Reading a nanobody interface one mutation at a time

The surface this nanobody covers combines a stretch of beta sheet, dotted with acidic and other polar side chains, and a neighbouring patch of helices and loops rich in aromatic residues. It belongs to a bacterial protein, Large polyvalent protein associated domain-containing protein. All structures and binding effects described here come from computation rather than measurement.

Target sequence: MDIQDTIDRITECAEAKGWSVHTSKNPKTEIWQFEFSQSTKAGQDFNFSAEMKDGDPDSLIKSVREYYEGFDPDEEAYLWIGEDGHGRNGAPYHIRDIVADMEDAESMVLDLLAALEETDFDPTEE

Starting nanobody: QVQLQESGGGLVQPGGSLRLSCAASGLTFSNLFMGWFRQAPGKEREFVAMIFAGGGRTDYADSVKGRFTISRDNGKNTVYLQMDSLKPEDTAVYYCAAVRSGFGPLRYPQSYASWGQGTQVTVSS

In silico complex, binder last:
Amino acid sequence: MDIQDTIDRITECAEAKGWSVHTSKNPKTEIWQFEFSQSTKAGQDFNFSAEMKDGDPDSLIKSVREYYEGFDPDEEAYLWIGEDGHGRNGAPYHIRDIVADMEDAESMVLDLLAALEETDFDPTEE
Amino acid sequence: QVQLQESGGGLVQPGGSLRLSCAASGLTFSNLFMGWFRQAPGKEREFVAMIFAGGGRTDYADSVKGRFTISRDNGKNTVYLQMDSLKPEDTAVYYCAAVRSGFGPLRYPQSYASWGQGTQVTVSS
């Protein structure tokens, strides 16, 4: 499978789970940057990035997995609230709603990871 | 922990240009939102610009919009601030900041987990 077919397959997989995808490549390296974007149920803009090396989709899956395993909804809520308690985007949420929205983002990443792990990037095998 | 090191500051005439760089080490750079903040003497640290981890989205303070451009090279673990049409009011210590990608855009200093030591930019008439 060529690299563009792999990129297209990853993109289709992510879009099926509600993500928007932007892909870019540094012409001096064999690293493709994937930016995944999706709004949470509360309407917050959530974005994360992962890398594919040498056109290898397993490297992307590993990158997404590392992001997921490092994601901590409590830490994200703490950073979201800020020092003065006003939160981002100008409107305070109830604290439990903030944590719930961060947990929703965590679930969205897990859904993407699971979908990528189940995707067959070698279409000649059935 | 990510370690951040700014460079490129200096003295420039009004209307001139400078390019700041911020080199990152220690963590996967491609998963970081990066920001630039500045602090003039006697003032609080203020937002200048931020860039999302993938590099496709940016946010700017109104005071610099159209004159400053933030960019990143994830292959070199570096974020840049191109500053054009510099004014005396841009004189400040400029700080690079980083946090894991997630919710954004991020305009508040407290939202950033790691900070560089700062680089001085002086615009003198």

Numbering runs sequentially along each chain rather than following an antibody scheme. Of the binder's three recognition loops, CDR1 and CDR2 lie against the sheet, while CDR3 tucks Phe103 among target residues including Phe46, Trp80 and Met102. Every mutation is in the binder, and each design is made from, and compared with, the best design so far.

Problem: Do Ser30 to Pro and Gly102 to Asn leave the binder binding better or worse?

Solution: Worse, by prediction. In CDR1, Ser30 hydrogen-bonds to target Glu51, and in CDR3, Gly102 pairs backbone to backbone with target Asn47. Proline removes a hydroxyl and asparagine adds bulk, but with no reliable pose for the variant, neither can be singled out. The starting design stays.

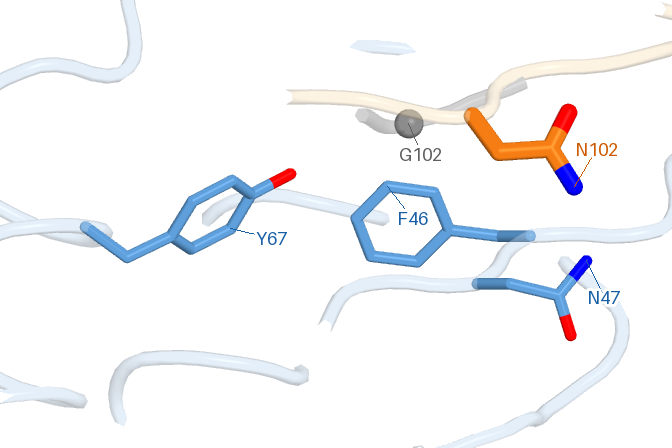
Gly102 to Asn near target Phe46, Asn47 and Tyr67, with the old side chain gray, the new one orange and target residues blue. In every panel, a dashed line is a polar contact in that particular model; some don't hold up in repeat predictions, and the text doesn't count them.

Problem: How is binding affected by Ser101 to Ile and Tyr108 to Phe, both in CDR3?

Solution: Very negatively, the prediction says. The backbone of Ser101 hydrogen-bonds to target Tyr67, while Tyr108 only grazes target Gly87. Both mutations remove a hydroxyl, and isoleucine adds a branched side chain close to the target. The variant finds no convincing placement and is dropped.

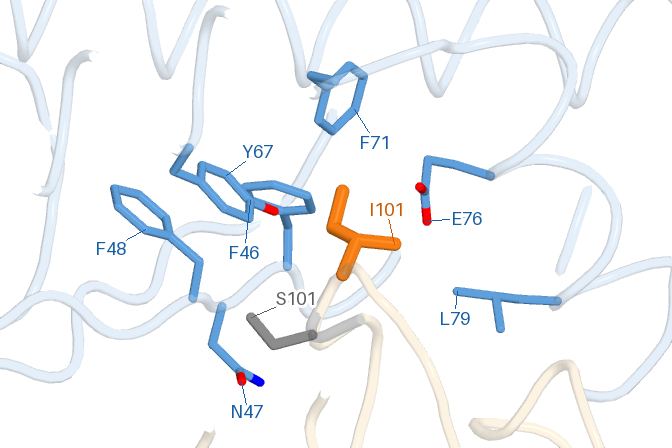
Ser101 to Ile near target Phe46, Tyr67, Phe71 and Glu76.

Problem: How would Ser101 to Glu and Gln110 to Asn change the interaction?

Solution: They are expected to weaken it greatly. Glutamate brings length and negative charge to the position beside target Tyr67, and asparagine shortens a CDR3 side chain that rests on target Gly82 and Glu83. Either could matter, and the modelled pose is too uncertain to tell. Neither is kept.

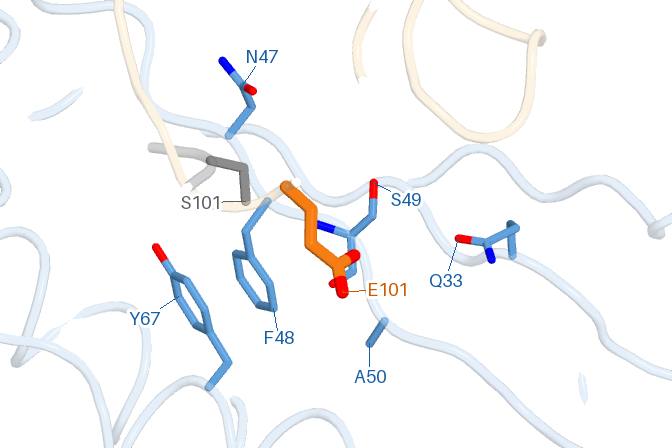
Ser101 to Glu with target Asn47, Phe48, Ser49 and Tyr67.

Problem: Does the Phe33 to Tyr variant hold onto the target as well as before?

Solution: Yes, and it is predicted to hold better. In CDR1, Phe33 lies against target Asn47. Tyrosine keeps that contact, also packs against Glu35 and Phe48, and hydrogen-bonds to Glu35 and the Phe48 backbone. Its hydroxyl appears to suit this polar sheet, outweighing the loss of binder Ser30's packing against target Glu51. Tyr33 is carried forward.

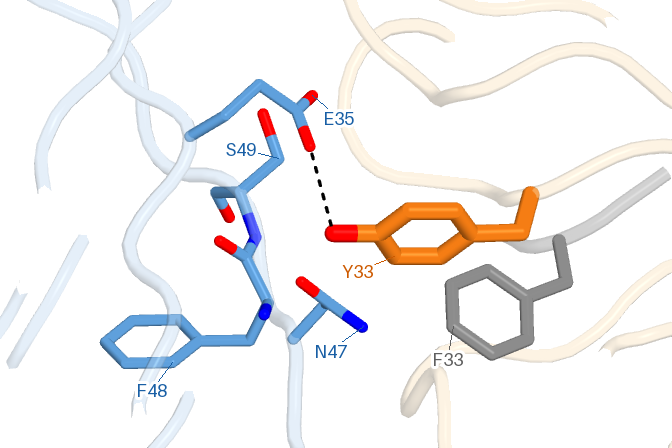
Phe33 to Tyr beside target Glu35, Asn47, Phe48 and Ser49.

Problem: Would you expect Phe52 to Ser and Arg100 to Phe to help the binder engage the target?

Solution: No, they should hinder it severely, according to the model. Phe52, in CDR2, covers target Glu35 and Asn47. Arg100, in CDR3, lies along target Tyr67 and Gly70 and hydrogen-bonds to their backbone, which a phenylalanine side chain cannot do. No dependable pose emerges to separate the effects, and both mutations are discarded.

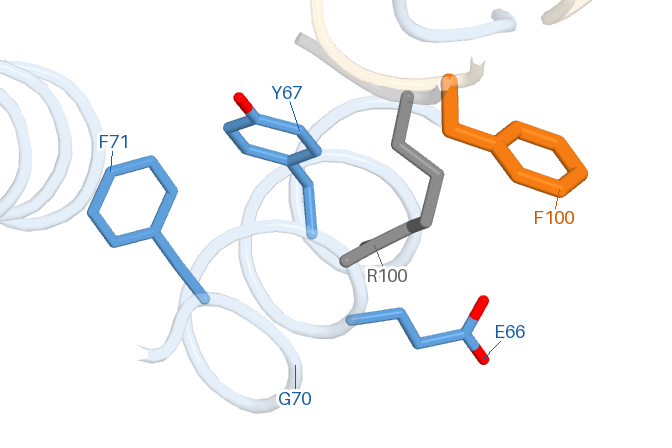
Arg100 to Phe near target Glu66, Tyr67, Gly70 and Phe71.

Problem: What effect do Tyr33 to Ala and Tyr112 to Leu have on affinity?

Solution: Predicted affinity falls sharply. Alanine removes the ring and hydroxyl that engage target Glu35, Asn47 and Phe48, whereas Tyr112, in CDR3, merely brushes target Leu79. Position 33 is the likelier cause, though the pairing and an unresolved pose leave that unproven. The design is set aside.

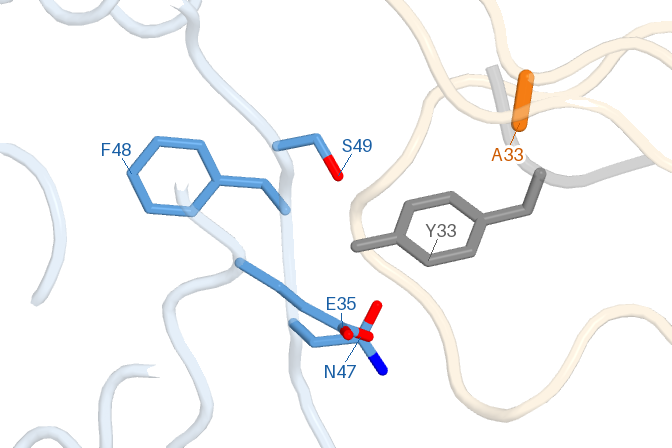
Tyr33 to Ala beside target Glu35, Asn47, Phe48 and Ser49.

Problem: Does Arg100 to Ser leave the binder binding better or worse?

Solution: Far worse, as computed. Arginine reaches the backbone of target Tyr67 and Gly70 and packs along both, while serine makes only glancing contact with Phe48 and Tyr67. A short polar side chain apparently cannot replace that reach. Arg100 stays.

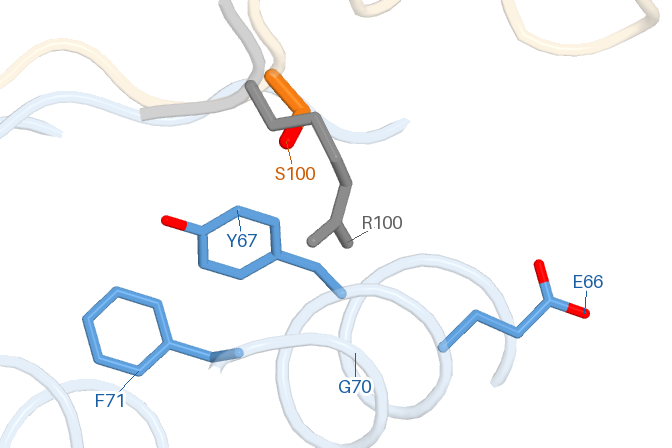
Arg100 to Ser near target Glu66, Tyr67, Gly70 and Phe71.

Problem: How is binding affected by Gly102 to Asn alone?

Solution: Very negatively, in the prediction. Asparagine keeps the backbone pairing with target Asn47 and packs against that residue, but loses a further hydrogen bond that glycine's backbone makes to it. The side chain may be too large here, although these contacts do not fully explain so steep a fall. Gly102 stays.

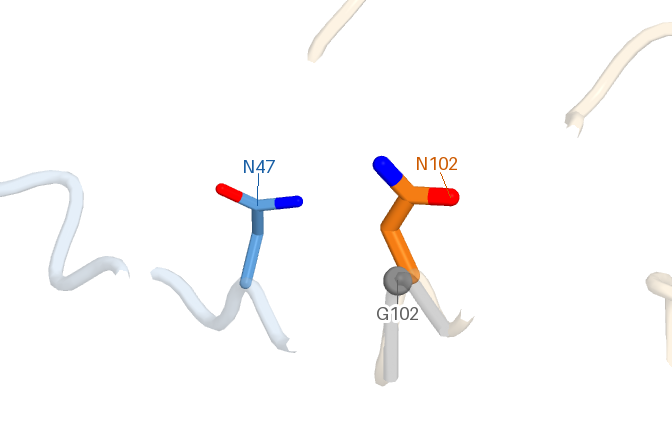
Gly102 to Asn beside target Asn47.

Problem: How would Ser101 to Ile alone change the interaction?

Solution: It is predicted to weaken it greatly. In the best design so far, Ser101 hydrogen-bonds to target Tyr67 and Glu76. Isoleucine is bulkier and has no hydroxyl, and the variant cannot be placed reliably. This suggests a site that needs something small and polar, and serine is retained.

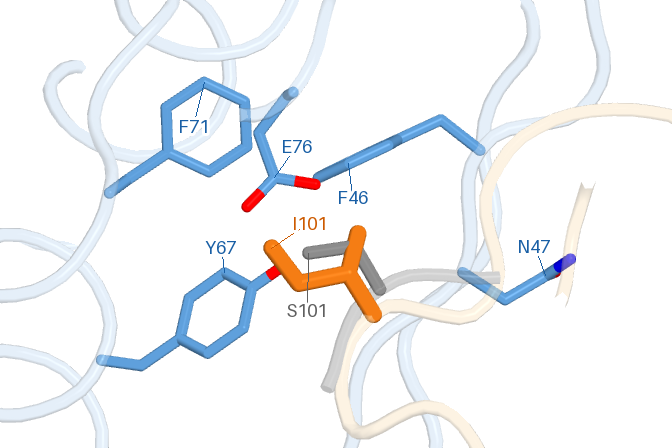
Ser101 to Ile near target Phe46, Tyr67, Phe71 and Glu76.

Problem: With Phe52 to Asn and Gly102 to Ala, does the binder hold on as well as before?

Solution: Yes, and even better in the model. Asn52 trades the ring's packing for a hydrogen bond to target Glu35. Ala102 keeps the backbone pairing with target Asn47, giving up the further hydrogen bond but packing against it. Elsewhere, binder Arg57 gains a salt bridge to target Glu35, and binder Phe103 and Tyr108 gain packing on target Thr40 and Asn89, respectively. Polar partners for Glu35 and a modest methyl beside Asn47 are both plausible benefits, and the mutations go forward together.

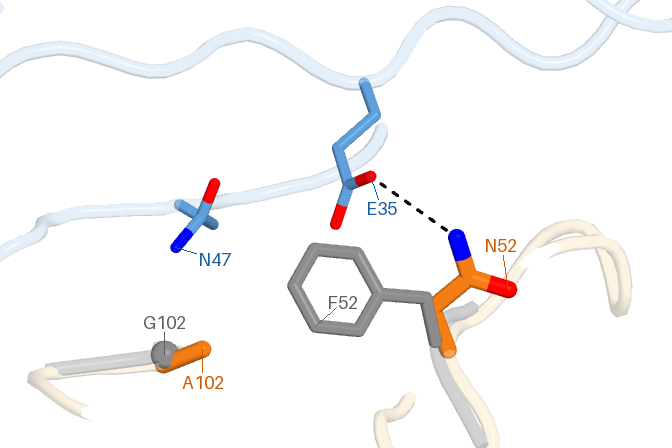
Phe52 to Asn and Gly102 to Ala with target Glu35 and Asn47.

Problem: Would you expect Gly54 to Asn and Ser101 to Arg to help engagement?

Solution: No, they are predicted to hinder it badly. Gly54, in CDR2, only skims target Ser24 and Gln33. Arginine puts a long side chain where serine bonds to target Tyr67 and Glu76. Crowding at either site is possible, but there is no trustworthy pose to show it. Neither mutation is kept.

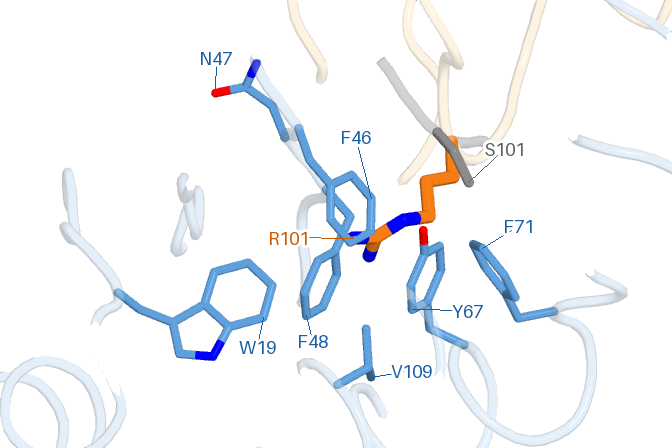
Ser101 to Arg, laid onto the earlier design's pose, near target Phe46, Phe48, Tyr67 and Phe71.

Problem: What effect do Thr28 to Asp and Ser30 to Pro, both in CDR1, have on affinity?

Solution: Computed affinity increases. Position 28 has no lasting target contact before or after. Pro30 exchanges serine's hydrogen bond to target Glu51 for packing against it, and its backbone bonds to target Gln33. Meanwhile, binder Arg100 releases the target's Tyr67 backbone and Gly70 and bonds to the Ser49 backbone, and binder Gln110 bonds to target Asn89. Proline may steady the loop, but the gain belongs to the pair, and both are carried forward.

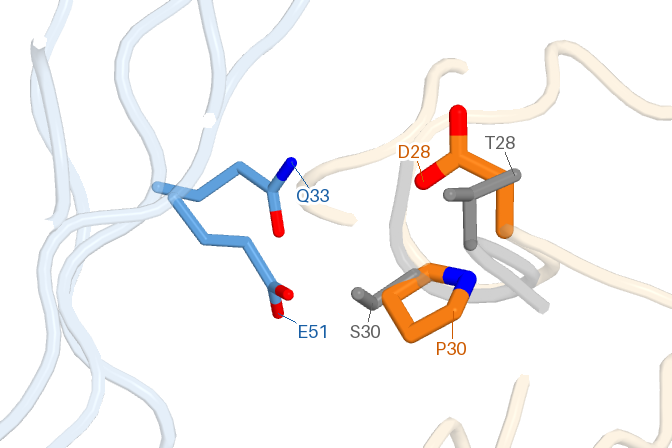
Thr28 to Asp and Ser30 to Pro with target Gln33 and Glu51.

Problem: Do Asn52 to His and Tyr108 to Trp leave the binder binding better or worse?

Solution: Worse, by prediction. His52 still hydrogen-bonds to target Glu35 and adds packing, but Trp108 leaves target Asn89 and scarcely reaches Arg88. Binder Asn31 and Arg57 gain contacts with target Ser49 and His22, while binder Pro30, Tyr33 and Ser101 lose hydrogen bonds to target Gln33, Ser49 and Glu76, respectively. The larger side chains may shift the whole fit. Neither is adopted.

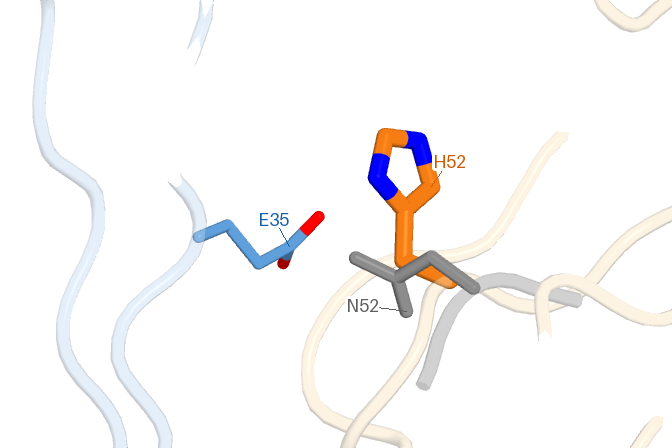
Asn52 to His beside target Glu35.

Problem: How is binding affected by Pro30 to Leu and Tyr108 to Thr?

Solution: The predicted effect is strongly negative. Leucine lacks the rigidity of the proline that sits by target Gln33 and Glu51, and threonine may be too short to reach target Asn89. Without a credible pose these remain guesses, and the design is dropped.

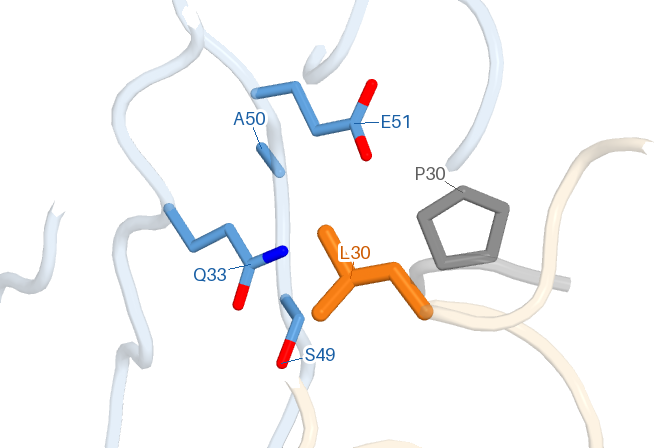
Pro30 to Leu near target Gln33, Ser49, Ala50 and Glu51.

Problem: How would Tyr33 to Glu and Val99 to Arg change the interaction?

Solution: They are expected to weaken it drastically. Glutamate replaces the ring bonded to target Glu35 and Ser49 with a charge that could repel Glu35. Arginine adds bulk and charge in CDR3, where valine just grazes target Leu79. The variant's placement is too uncertain to divide the blame, and both are discarded.

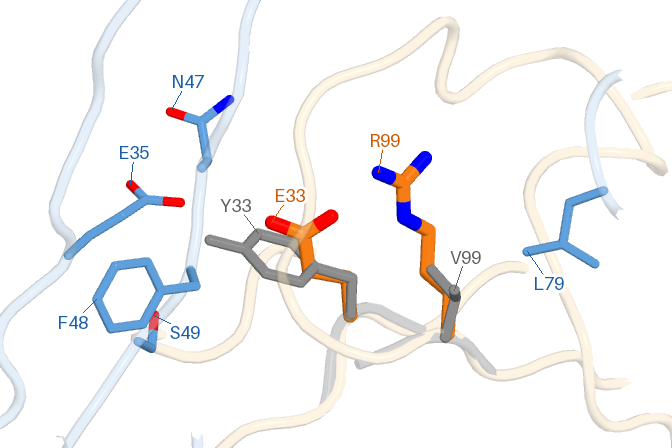
Tyr33 to Glu and Val99 to Arg, laid onto the earlier design's pose, with target Glu35, Asn47, Ser49 and Leu79.

Problem: Does the Pro30 to Glu variant hold on as well as before?

Solution: No, it is predicted to hold less well. Glu30 keeps the backbone bond to target Gln33 and the packing against Glu51, but sets its negative charge close to that of Glu51. Binder Tyr33 also loses its hydrogen bond to target Ser49. Repulsion and a looser loop could both contribute. Pro30 stays.

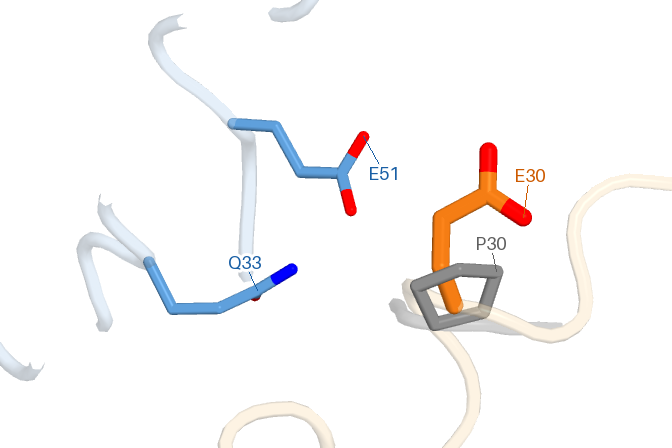
Pro30 to Glu beside target Gln33 and Glu51.

Problem: Would you expect Arg57 to Glu and Ser101 to Gln to help engagement?

Solution: No, the model has them hindering it severely. Glutamate reverses the charge that CDR2 uses for its salt bridge to target Glu35. Glutamine is polar but considerably longer than the serine bonded to target Tyr67 and Glu76. Either could explain the loss, no firm pose emerges, and neither is kept.

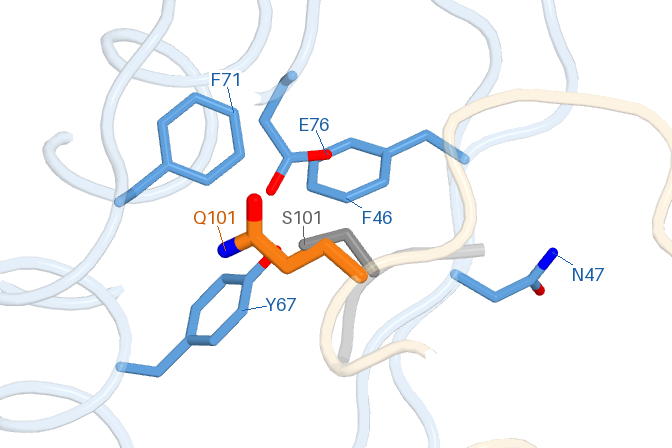
Ser101 to Gln, laid onto the earlier design's pose, near target Phe46, Tyr67, Phe71 and Glu76.

The best design overall carries Thr28 to Asp, Ser30 to Pro, Phe33 to Tyr, Phe52 to Asn and Gly102 to Ala. It is predicted to bind far better than the start, with a confidently modelled interface.

Final nanobody: QVQLQESGGGLVQPGGSLRLSCAASGLDFPNLYMGWFRQAPGKEREFVAMINAGGGRTDYADSVKGRFTISRDNGKNTVYLQMDSLKPEDTAVYYCAAVRSAFGPLRYPQSYASWGQGTQVTVSS

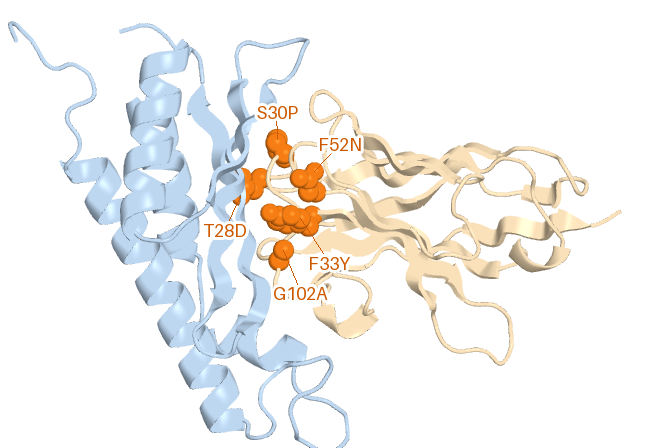
The final complex, with the target pale blue, the binder pale orange and side chains that differ from the start as orange spheres.

On the target's sheet, the predictions favor polar partners around Glu35: an aromatic hydroxyl from binder Tyr33, a compact hydrogen-bonding side chain at 52 and a positive charge at 57. Beside target Glu51, they favor proline at 30, which arrived together with Asp28.

In CDR3, they favor the reach of arginine at 100, serine at 101 for target Tyr67 and Glu76, and glycine or alanine at 102, where the backbone pairs with target Asn47. Binder Phe103 fills the hydrophobic patch around target Phe46, Trp80 and Met102, though it was never varied. Binder Tyr108 and Gln110 hold the region around target Leu79 to Asn89, but were changed only alongside other residues.

The predictions argue against shortening Arg100, putting asparagine at 102, removing the ring at 33 or placing acidic side chains against target Glu35 or Glu51. Most consistently, they disfavor enlarging Ser101: every design that does so is predicted to bind far worse.